# Antibody recognition of a FeS cluster biogenesis domain-containing protein

The target is a FeS cluster biogenesis domain-containing protein from Carnobacteriaceae.

Target sequence: MYLTITESAQKKIETTCSRHPGQLVFYYESRIGCTCGNNGIFLLKIIQQNDPELDATISSSLGDLPVQGWSLPFLDDEMKLDYNETKSTLVLRSNSGLINDNLLILNDANQAVF

Starting antibody Fv, numbered sequentially along each chain: VH: QVQLQESGPGLVKPSETLSLTCTVSGFSLSVYFLHWVRQAPGKGLEWLGVILGEDDTEYNTPFTSRLTISVDTSKNQFSLKLSSVTAADTAVYYCARELLLAFDHWGQGTLVTVSS VL: EIVLTQSPDFQSVTPKEKVTITCRASQSVGISLHWYQQKPDQSPKLLIKHASTLESGIPSRFSGSGSGTDFTLTINSLEAEDAATYYCQQFQGFTLTFGQGTKLEIK

Predicted structure:
């Protein structure tokens, strides 16, 4: 399982991390949507405290990113994180299609910092 | 393979400008933060400054008036210029790559001696 | 500016012993604290990032812990090649600082 991060996405992520210090993690946020079948969504978080739920990693061009191990079945073997210059958004795709067309980076307080 | 290599004169006269170049290979220098760190003989590590891309620089406060960091992407190089040097600027100078706030790769360092 | 104070400055150690080095920050840095090893006449090498994450290729006898202001680097069974100076580092805001270093020597 590998996450390719494009140069444009990497620059946005590195710049965000320099302004919001912490550990960058790949995170499945399960509290999105209604109770009637909306699932969670993958995003990035910058954490300032250890989270024992982050017990696995995903290999990437930014190194290994911590992730919830139980969320891995929701992903594909090959994924790509890109930056849409027109919309100013991070976009996560896999070989199976779009995963998140507006991928946020959250801080420990669940506030968007990107 | 990620590599960084410092180069430049080993001897600089007081009041002149110290000029060093770091040549990189194995990565795109435009998307990583690139740092200069120095170490006076027998002393600890001292952060000098950082550059991202061509013009997004930050310098450690004591050096803001004397330090310039620049990049030449066509040569895979970034450079250090430190003006008005004194004997206190004698040190081993390192270039380093930052990945997510930590320095994952360092050059081997080059000793610069400031002496008349 | 965030000052990082390491303890001890110097320690003479016997192989196979457990060694503990501390780093104290003057204000909280969360888990944004990193450890480096510098052997004589070599450049620094990253050991631990984000307080406790071991860098790839670093022996498992090295570990890190802590958050906020108090951090620890542990070497669980010291080997002769671990004779080096160890530095902690933080980067928060526009300040990047190193601790003053902890030198380990083999008895």
């Amino acid at each position: 399982m590998y996450l390719t991060i494009t140069e444009s996405a990497q620059k946005k992520i590195e710049t965000t991390c320099s302004r919001h210090p912490g550990q960058l993690v790949f995170y499945y946020e399960s509290r999105i949507g209604c109770t009637c079948g909306n699932n969670g969504i993958f995003l990035l978080k910058i954490i300032q405290q250890n989270d024992p739920e982050l017990d696995a990693t995903i290999s990437s061009s930014l190194g290994d990113l911590p992730v919830q191990g139980w969320s891995l079945p929701f992903l594909d073997d090959e994924m790509k994180l890109d930056y849409n210059e027109t919309k100013s958004t991070l976009v996560l795709r896999s070989n199976s299609g779009l995963i998140n067309d507006n991928l946020l980076i959250l801080n420990d307080a669940n506030q968007a910092v990107f | 393979q990620v590599q960084l290599q410092e180069s430049g004169p080993g001897l600089v006269k007081p009041s002149e400008t110290l000029s060093l170049t770091c040549t990189v290979s194995g990565f795109s220098l435009s998307v990583y933060f690139l740092h200069w760190v120095r170490q006076a003989p027998g002393k600890g590590l001292e952060w000098l400054g950082v550059i991202l891309g061509e013009d997004d620089t930050e310098y450690n406060t004591p050096f803001t008036s004397r330090l310039t960091i620049s990049v030449d992407t066509s040569k895979n190089q970034f450079s250090l210029k430190l003006s008005s040097v004194t004997a206190a600027d004698t040190a081993v100078y390192y270039c380093a790559r930052e990945l997510l706030l930590a320095f994952d790769h360092w050059g081997q360092g080059t000793l610069v001696t400031v002496s008349s | 500016e965030i000052v990082l104070t390491q303890s001890p400055d110097f320690q003479s150690v016997t192989p196979k012993e457990k060694v503990t080095i501390t780093c104290r920050a003057s204000q909280s840095v969360g888990i944004s604290l990193h450890w480096y090893q510098q052997k004589p006449d070599q450049s620094p090498k990253l050991l631990i990032k984000h307080a406790s994450t071991l860098e790839s290729g670093i022996p498992s006898r090295f570990s890190g812990s802590g958050s906020g202001t108090d951090f620890t680097l542990t070497i669980n069974s010291l080997e002769a090649e671990d004779a080096a100076t160890y530095y902690c580092q933080q980067f928060q805001g526009f300040t990047l600082t190193f601790g003053q270093g902890t030198k380990l020597e083999i008895k």

All structures, and all gains or losses of binding, are computed rather than measured.

## VH CDR3 and the surrounding contacts

The first mutant, VH p.Leu100Phe, is predicted to be very harmful relative to the starting design, which remains the baseline, the best design so far. VH Leu100, in CDR3, hydrogen-bonds through its backbone to target Glu14 and rests against target Leu24. With phenylalanine, no reliable binding geometry emerges. The rigid ring may be too large for a space that suits leucine.

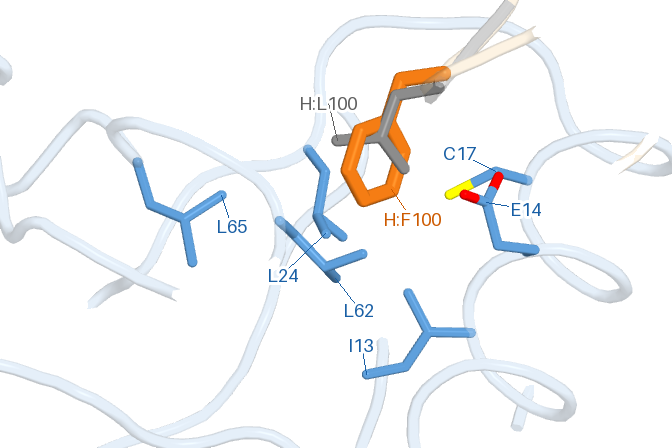
VH p.Leu100Phe is overlaid on the baseline pose, with the old side chain gray, the new one orange, and target residues including Glu14, Leu24 and Leu62 blue. Only one of the repeated predictions is pictured each time, with dashes for its possible hydrogen bonds; only those that persist from model to model count as bonds in the text.

With VL p.Ile31Arg and p.Thr53Tyr, computed binding goes down sharply. VL Ile31, in CDR1, lies against target Ile47, Gln48 and Gln49 and shares a backbone hydrogen bond with Gln48. VL Thr53, in CDR2, hydrogen-bonds to target Gln23. The mutant cannot be placed with confidence, and either larger side chain could be disrupting these contacts.

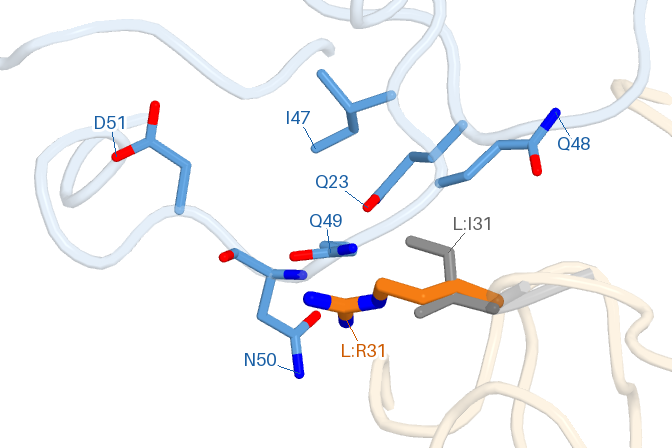
VL p.Ile31Arg is superimposed on the baseline beside target Ile47, Gln48 and Gln49.

Combining VH p.Ser28Tyr and p.Tyr32Asp with VL p.Ile31Gln is predicted to be severely damaging. In CDR1, VH Ser28 only grazes target Glu7, while VH Tyr32 leans on target Gln10. The mutant's placement is uncertain. Aspartate may be unwelcome near the target's glutamates, and glutamine may forfeit the nonpolar packing of VL Ile31.

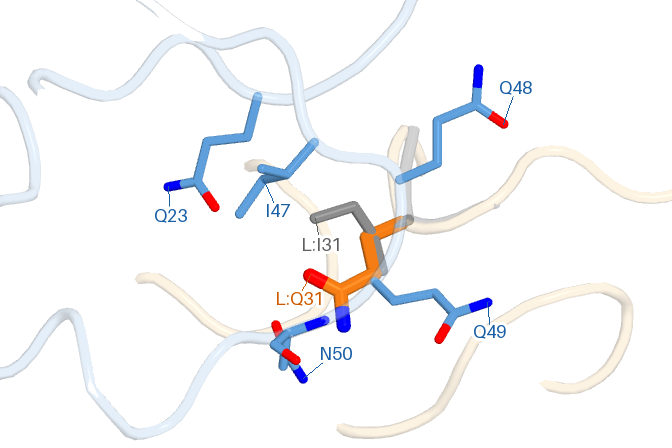
VL p.Ile31Gln is laid onto the baseline pose near target Ile47, Gln48 and Gln49.

For VH p.Val31Gly with VL p.Ser32Phe, predicted affinity decreases greatly. Both sites lie in CDR1 loops: VH Val31 covers target Glu7 and Gln10, and VL Ser32 hydrogen-bonds to the backbone of target Gly22. No dependable complex is obtained. Glycine removes a packing side chain and phenylalanine removes a hydroxyl while adding bulk, so either could be responsible.

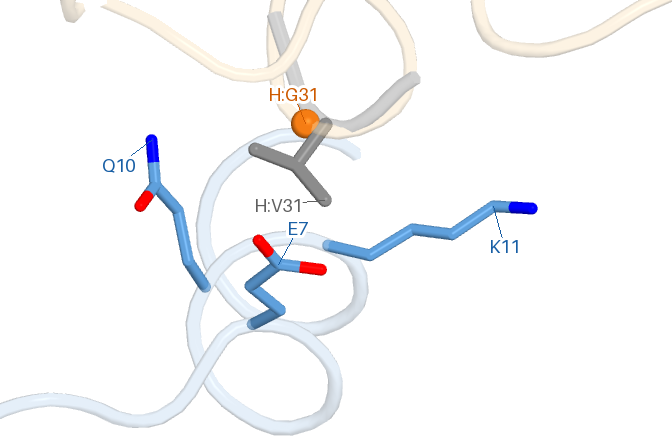
VH p.Val31Gly is overlaid on the baseline with target Glu7, Gln10 and Lys11.

The mutant carrying VH p.Phe33Gln, VH p.Leu99Tyr and VL p.His50Ser is predicted to be highly harmful. VH Phe33 normally lies across the helical target residues Glu14 and Ser18, VH Leu99 meets target Leu62, and VL His50 meets target Gln23. The new contacts are unresolved, but making three packing residues smaller or more polar plausibly spoils the fit.

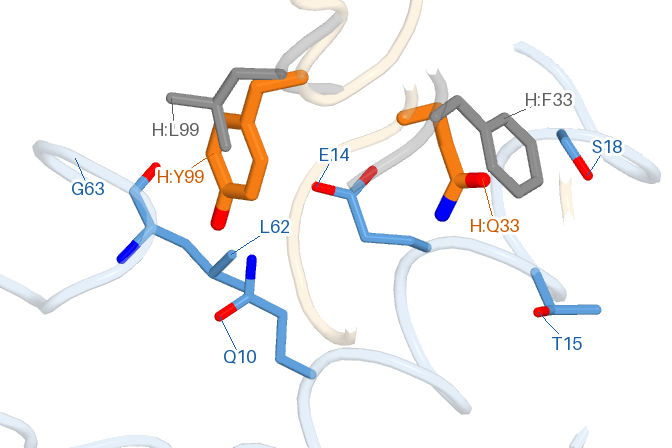
VH p.Leu99Tyr and p.Phe33Gln are superimposed on the baseline near target Glu14, Ser18 and Leu62.

With VH p.Leu100Tyr alone, computed binding goes down steeply. Leucine's contacts with target Glu14 and Leu24 give way to an uncertain arrangement. Since phenylalanine behaves alike, the aromatic ring is a likelier obstacle than the hydroxyl. The starting design is still the baseline.

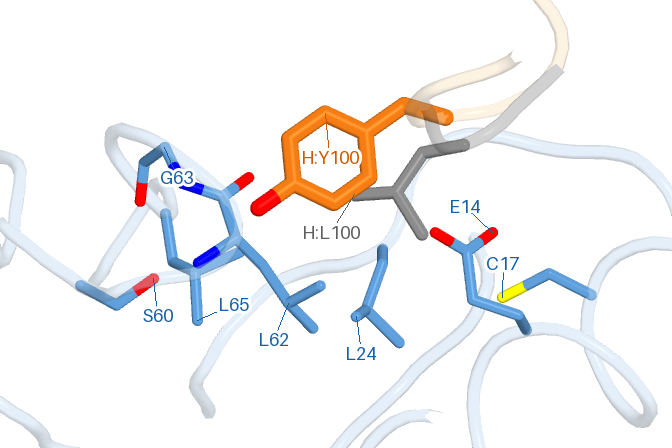
VH p.Leu100Tyr is laid onto the baseline pose among target Glu14, Cys17, Leu24 and Leu62.

## VH CDR2 and VL CDR3

The pairing of VH p.Leu52Phe with VL p.Gln92Ser is predicted to be helpful and becomes the baseline. In CDR2, VH Leu52 contacts target Lys11, and the broader phenylalanine also reaches target Glu14. In CDR3, VL Gln92 presses against target Pro21, which the shorter serine only brushes. The gain could reflect wider coverage of the helix, relief of crowding near the proline, or both.

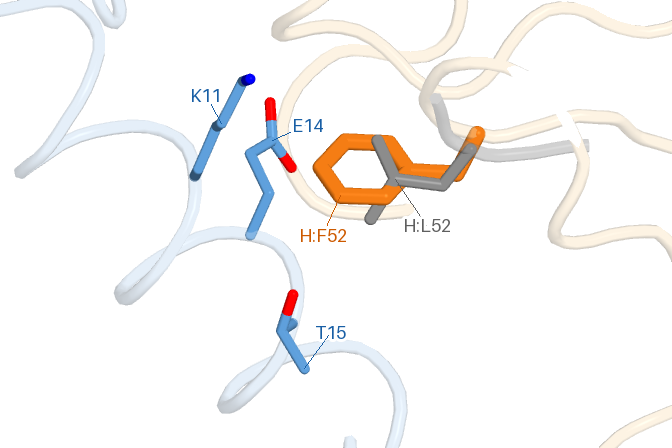
VH p.Leu52Phe is shown with target Lys11, Glu14 and Thr15.

VL p.Phe94Tyr is predicted to be harmless but brings no gain, and it is not kept. Neither ring at this CDR3 position holds a lasting contact with the target. Elsewhere, VH Phe52 loses its contact with target Glu14 at no evident cost.

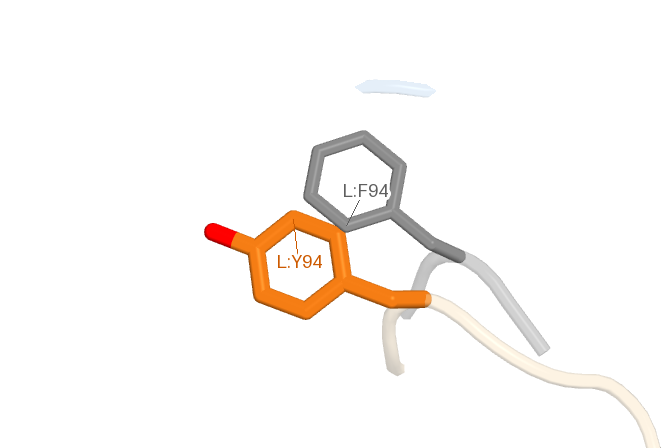
VL p.Phe94Tyr is shown with no target residue close enough to draw.

When VL p.Val29Ile, p.Gly93Asp and p.Phe94Tyr are made together, predicted affinity increases, and all three enter the baseline. VL Ile29 just reaches target Gln48, where valine has no steady contact. VL Asp93 keeps glycine's faint contact with target Pro21 but not that with Ser18, and VL Tyr94 now rests on target Arg19. Because tyrosine alone is neutral, the benefit probably needs at least one of its companions.

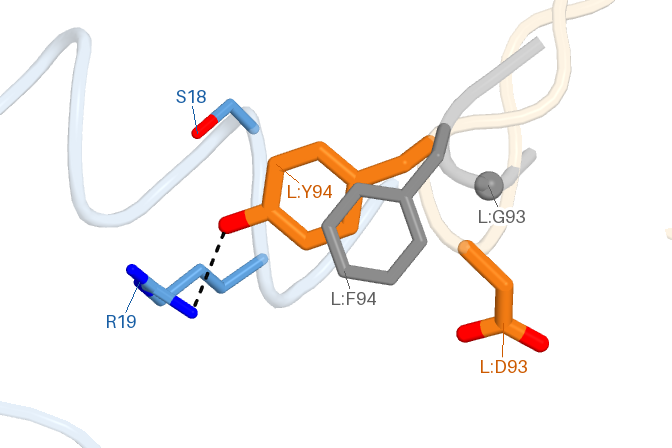
VL p.Phe94Tyr and p.Gly93Asp appear beside target Ser18 and Arg19.

## Along the target helix and the adjoining loop

VH p.Tyr32Ser is predicted to be harmful and is set aside. In this baseline the tyrosine touches target Gln10 and Glu14 only lightly. Serine makes no steady contact, and neighboring VH Val31 loses its backbone hydrogen bond to target Gln10. The ring may therefore help position CDR1 despite contributing little direct contact.

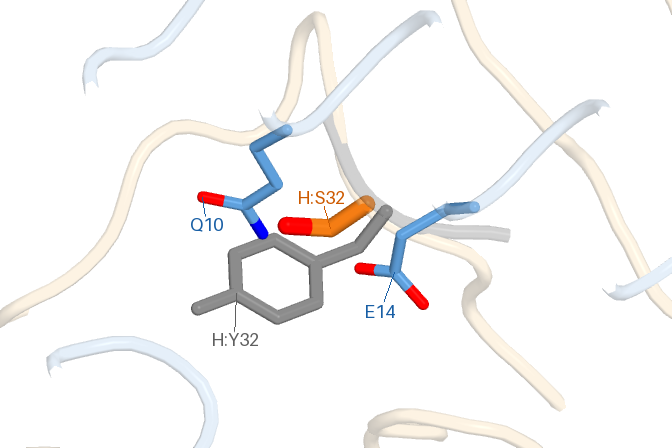
VH p.Tyr32Ser is shown with target Gln10 and Glu14.

Together, VH p.Leu101Val and VL p.Gly30Arg are predicted to be tolerated, without improving on the baseline, which stands. Packing at VH position 101 shifts from target Pro21 to Cys17, and VL Arg30 settles against target Gln48, which glycine only skims. VH Tyr32 gains a hydrogen bond to target Gln10, while VL Tyr94 leaves target Arg19. These gains and losses may cancel.

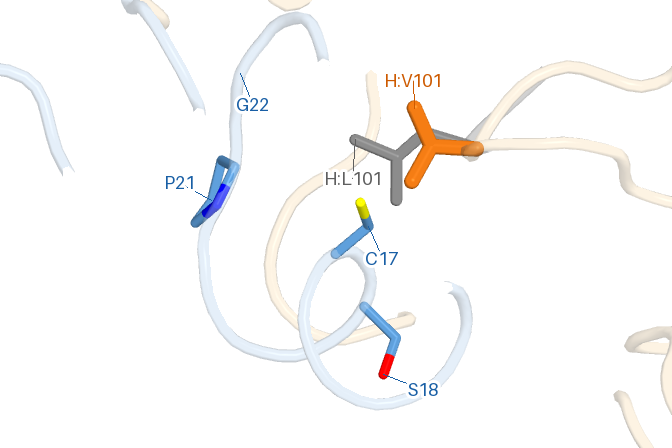
VH p.Leu101Val appears among target Cys17, Ser18, Pro21 and Gly22.

With VH p.Leu99Tyr, p.Leu100Asp and p.Leu101Arg, computed binding goes down drastically. The three CDR3 leucines contact target Leu62, Leu24 and Pro21, respectively, and the mutant finds no convincing position. Charged groups are costly to strip of water, and this nonpolar patch probably offers them little in return.

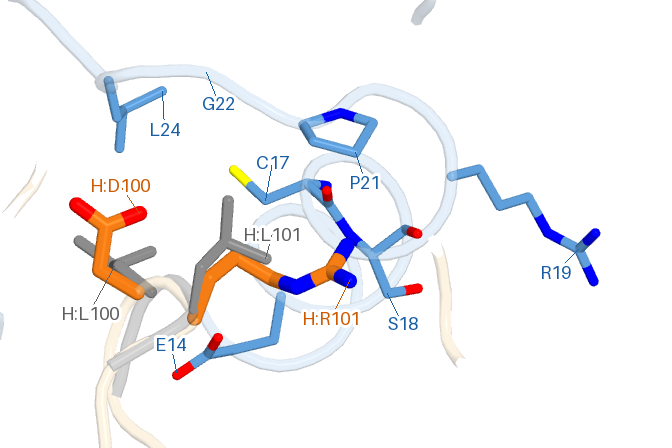
VH p.Leu101Arg and p.Leu100Asp are overlaid on the baseline near target Glu14, Cys17, Pro21 and Leu24.

The reversion VH p.Phe52Leu leaves predicted affinity about the same, and the baseline keeps phenylalanine. Packing against target Lys11 dwindles to light contact with Lys11 and Thr15. Meanwhile, VH Phe33 picks up target Thr15, VL Ser92 closes on target Pro21, and VL Asp93 gains a backbone hydrogen bond with target Ser18. The ring thus seems dispensable here, which hints that VL Ser92 contributes to their earlier joint gain.

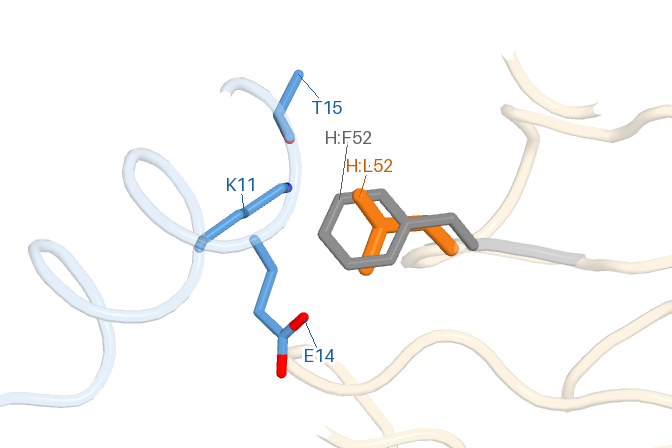
VH p.Phe52Leu is shown beside target Lys11, Glu14 and Thr15.

A mutant with VH p.Ser30Ile, VH p.Tyr32Thr and VL p.Ser92Ile is predicted to be damaging and is not retained. VH Ile30 loses serine's slight contacts with target Glu7 and Lys11, and VH Thr32 only grazes target Gln10. There are gains too: VL Ile92 sits against target Pro21, VH Leu100 meets target Cys17, and VL Ser52 hydrogen-bonds to target Asn50. However, the bond from the VH Val31 backbone to target Gln10 disappears again, making the loss of VH Tyr32 a plausible but unproven cause.

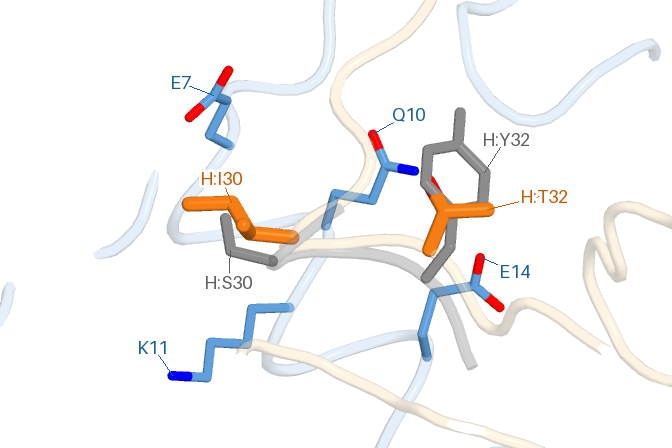
VH p.Tyr32Thr and p.Ser30Ile appear with target Glu7, Gln10, Lys11 and Glu14.

## VH position 98 and target Glu14

For VH p.Glu98His with VL p.Tyr94Gln, computed binding is essentially unchanged, and neither replacement is kept. VH Glu98, in CDR3, puts a negative charge close to target Glu14, whereas histidine merely brushes that residue. VL Gln94 gives up tyrosine's contact with target Arg19. Reduced repulsion may be offset by lost packing, or both effects may be small.

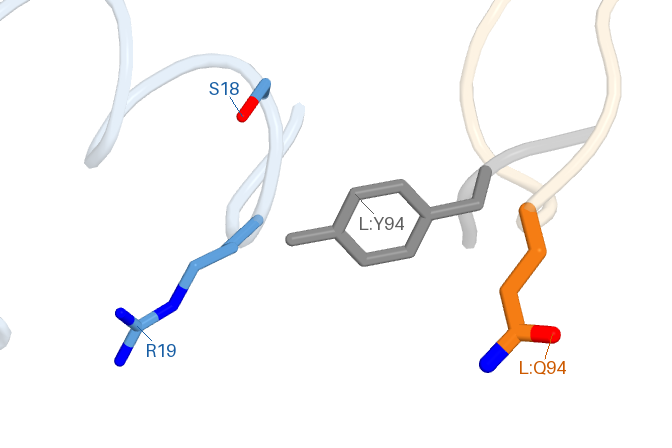
VL p.Tyr94Gln is shown next to target Ser18 and Arg19.

VH p.Glu98Met on its own is predicted to be advantageous and joins the baseline. Methionine is long like glutamate but uncharged, and it makes only glancing contact with target Glu14. Elsewhere, VL Ser32 comes against target Pro21, and VL Asp93 forms a backbone hydrogen bond with target Ser18. Relief of repulsion between the two carboxylates is the simplest interpretation.

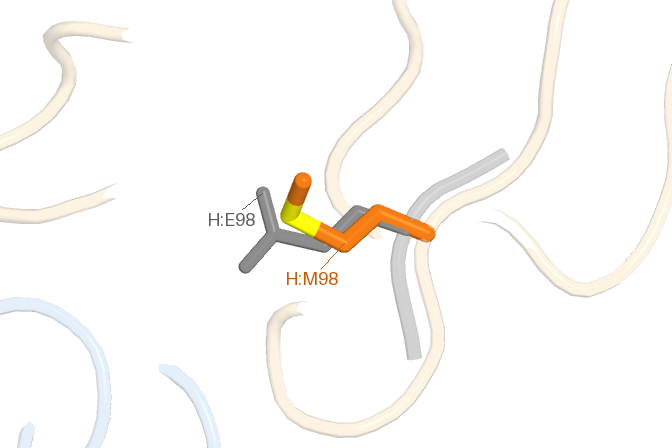
VH p.Glu98Met appears with no target residue near enough to draw.

With VH p.Met98Lys and VL p.Ser32Gln, predicted affinity decreases sharply, so the baseline stands. VH Lys98 turns methionine's slight contact into a salt bridge with target Glu14 and hydrogen-bonds to target Ser18. VL Gln32 keeps the bond to the backbone of target Gly22, but its packing moves there from target Pro21. VH Leu101 shifts from target Cys17 to Gly22, and the hydrogen bonds from VL Thr53 to target Gln23 and from VL Asp93 to target Ser18 vanish. The longer glutamine may displace the interface, or lysine may be costly to bury. A new salt bridge does not guarantee a net gain.

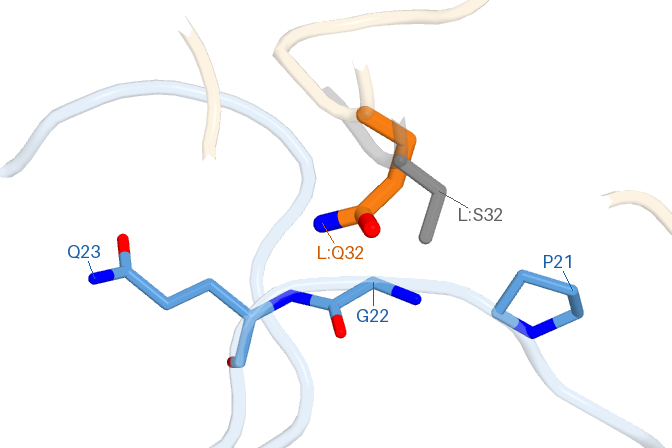
VL p.Ser32Gln is shown with target Pro21, Gly22 and Gln23.

## The interface as a whole

The best design carries VH p.Leu52Phe and p.Glu98Met with VL p.Val29Ile, p.Gln92Ser, p.Gly93Asp and p.Phe94Tyr. Its computed binding is far better than at the start, and its interface is modelled with confidence.

Final sequence: VH: QVQLQESGPGLVKPSETLSLTCTVSGFSLSVYFLHWVRQAPGKGLEWLGVIFGEDDTEYNTPFTSRLTISVDTSKNQFSLKLSSVTAADTAVYYCARMLLLAFDHWGQGTLVTVSS VL: EIVLTQSPDFQSVTPKEKVTITCRASQSIGISLHWYQQKPDQSPKLLIKHASTLESGIPSRFSGSGSGTDFTLTINSLEAEDAATYYCQQFSDYTLTFGQGTKLEIK

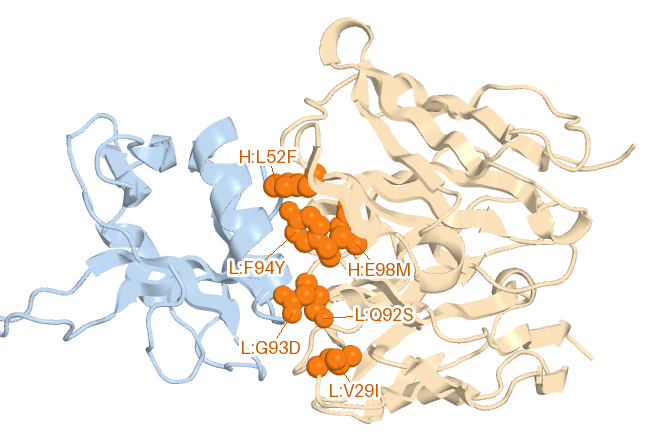
The whole final complex shows the target in pale blue, the binder in pale orange, and side chains that differ from the start as orange spheres.

The predictions favor aliphatic side chains at VH positions 99 to 101, facing target Leu62, Leu24 and Cys17. Leucine is preferred to phenylalanine or tyrosine at VH 100, while valine appears acceptable at VH 101. Near target Glu14, neutral VH Met98 is preferred to glutamate. Along the helix, they favor keeping VH Val31 and Phe33 for packing and VH Tyr32 as a likely loop support, with either leucine or phenylalanine at VH 52.

On the other chain, they favor nonpolar VL Ile31 against target Ile47 and Gln48, VL His50 against target Gln23, and the small hydroxyl-bearing VL Ser32 and Thr53 bonded to target Gly22 and Gln23. These preferences, like those for VL Ile29, Ser92 and Asp93, rest on combined replacements and are less certain individually. The predictions argue against aromatic bulk at VH 100 and shrinking VH Tyr32 and, more tentatively, against charging the leucine cluster or enlarging VL Ser32.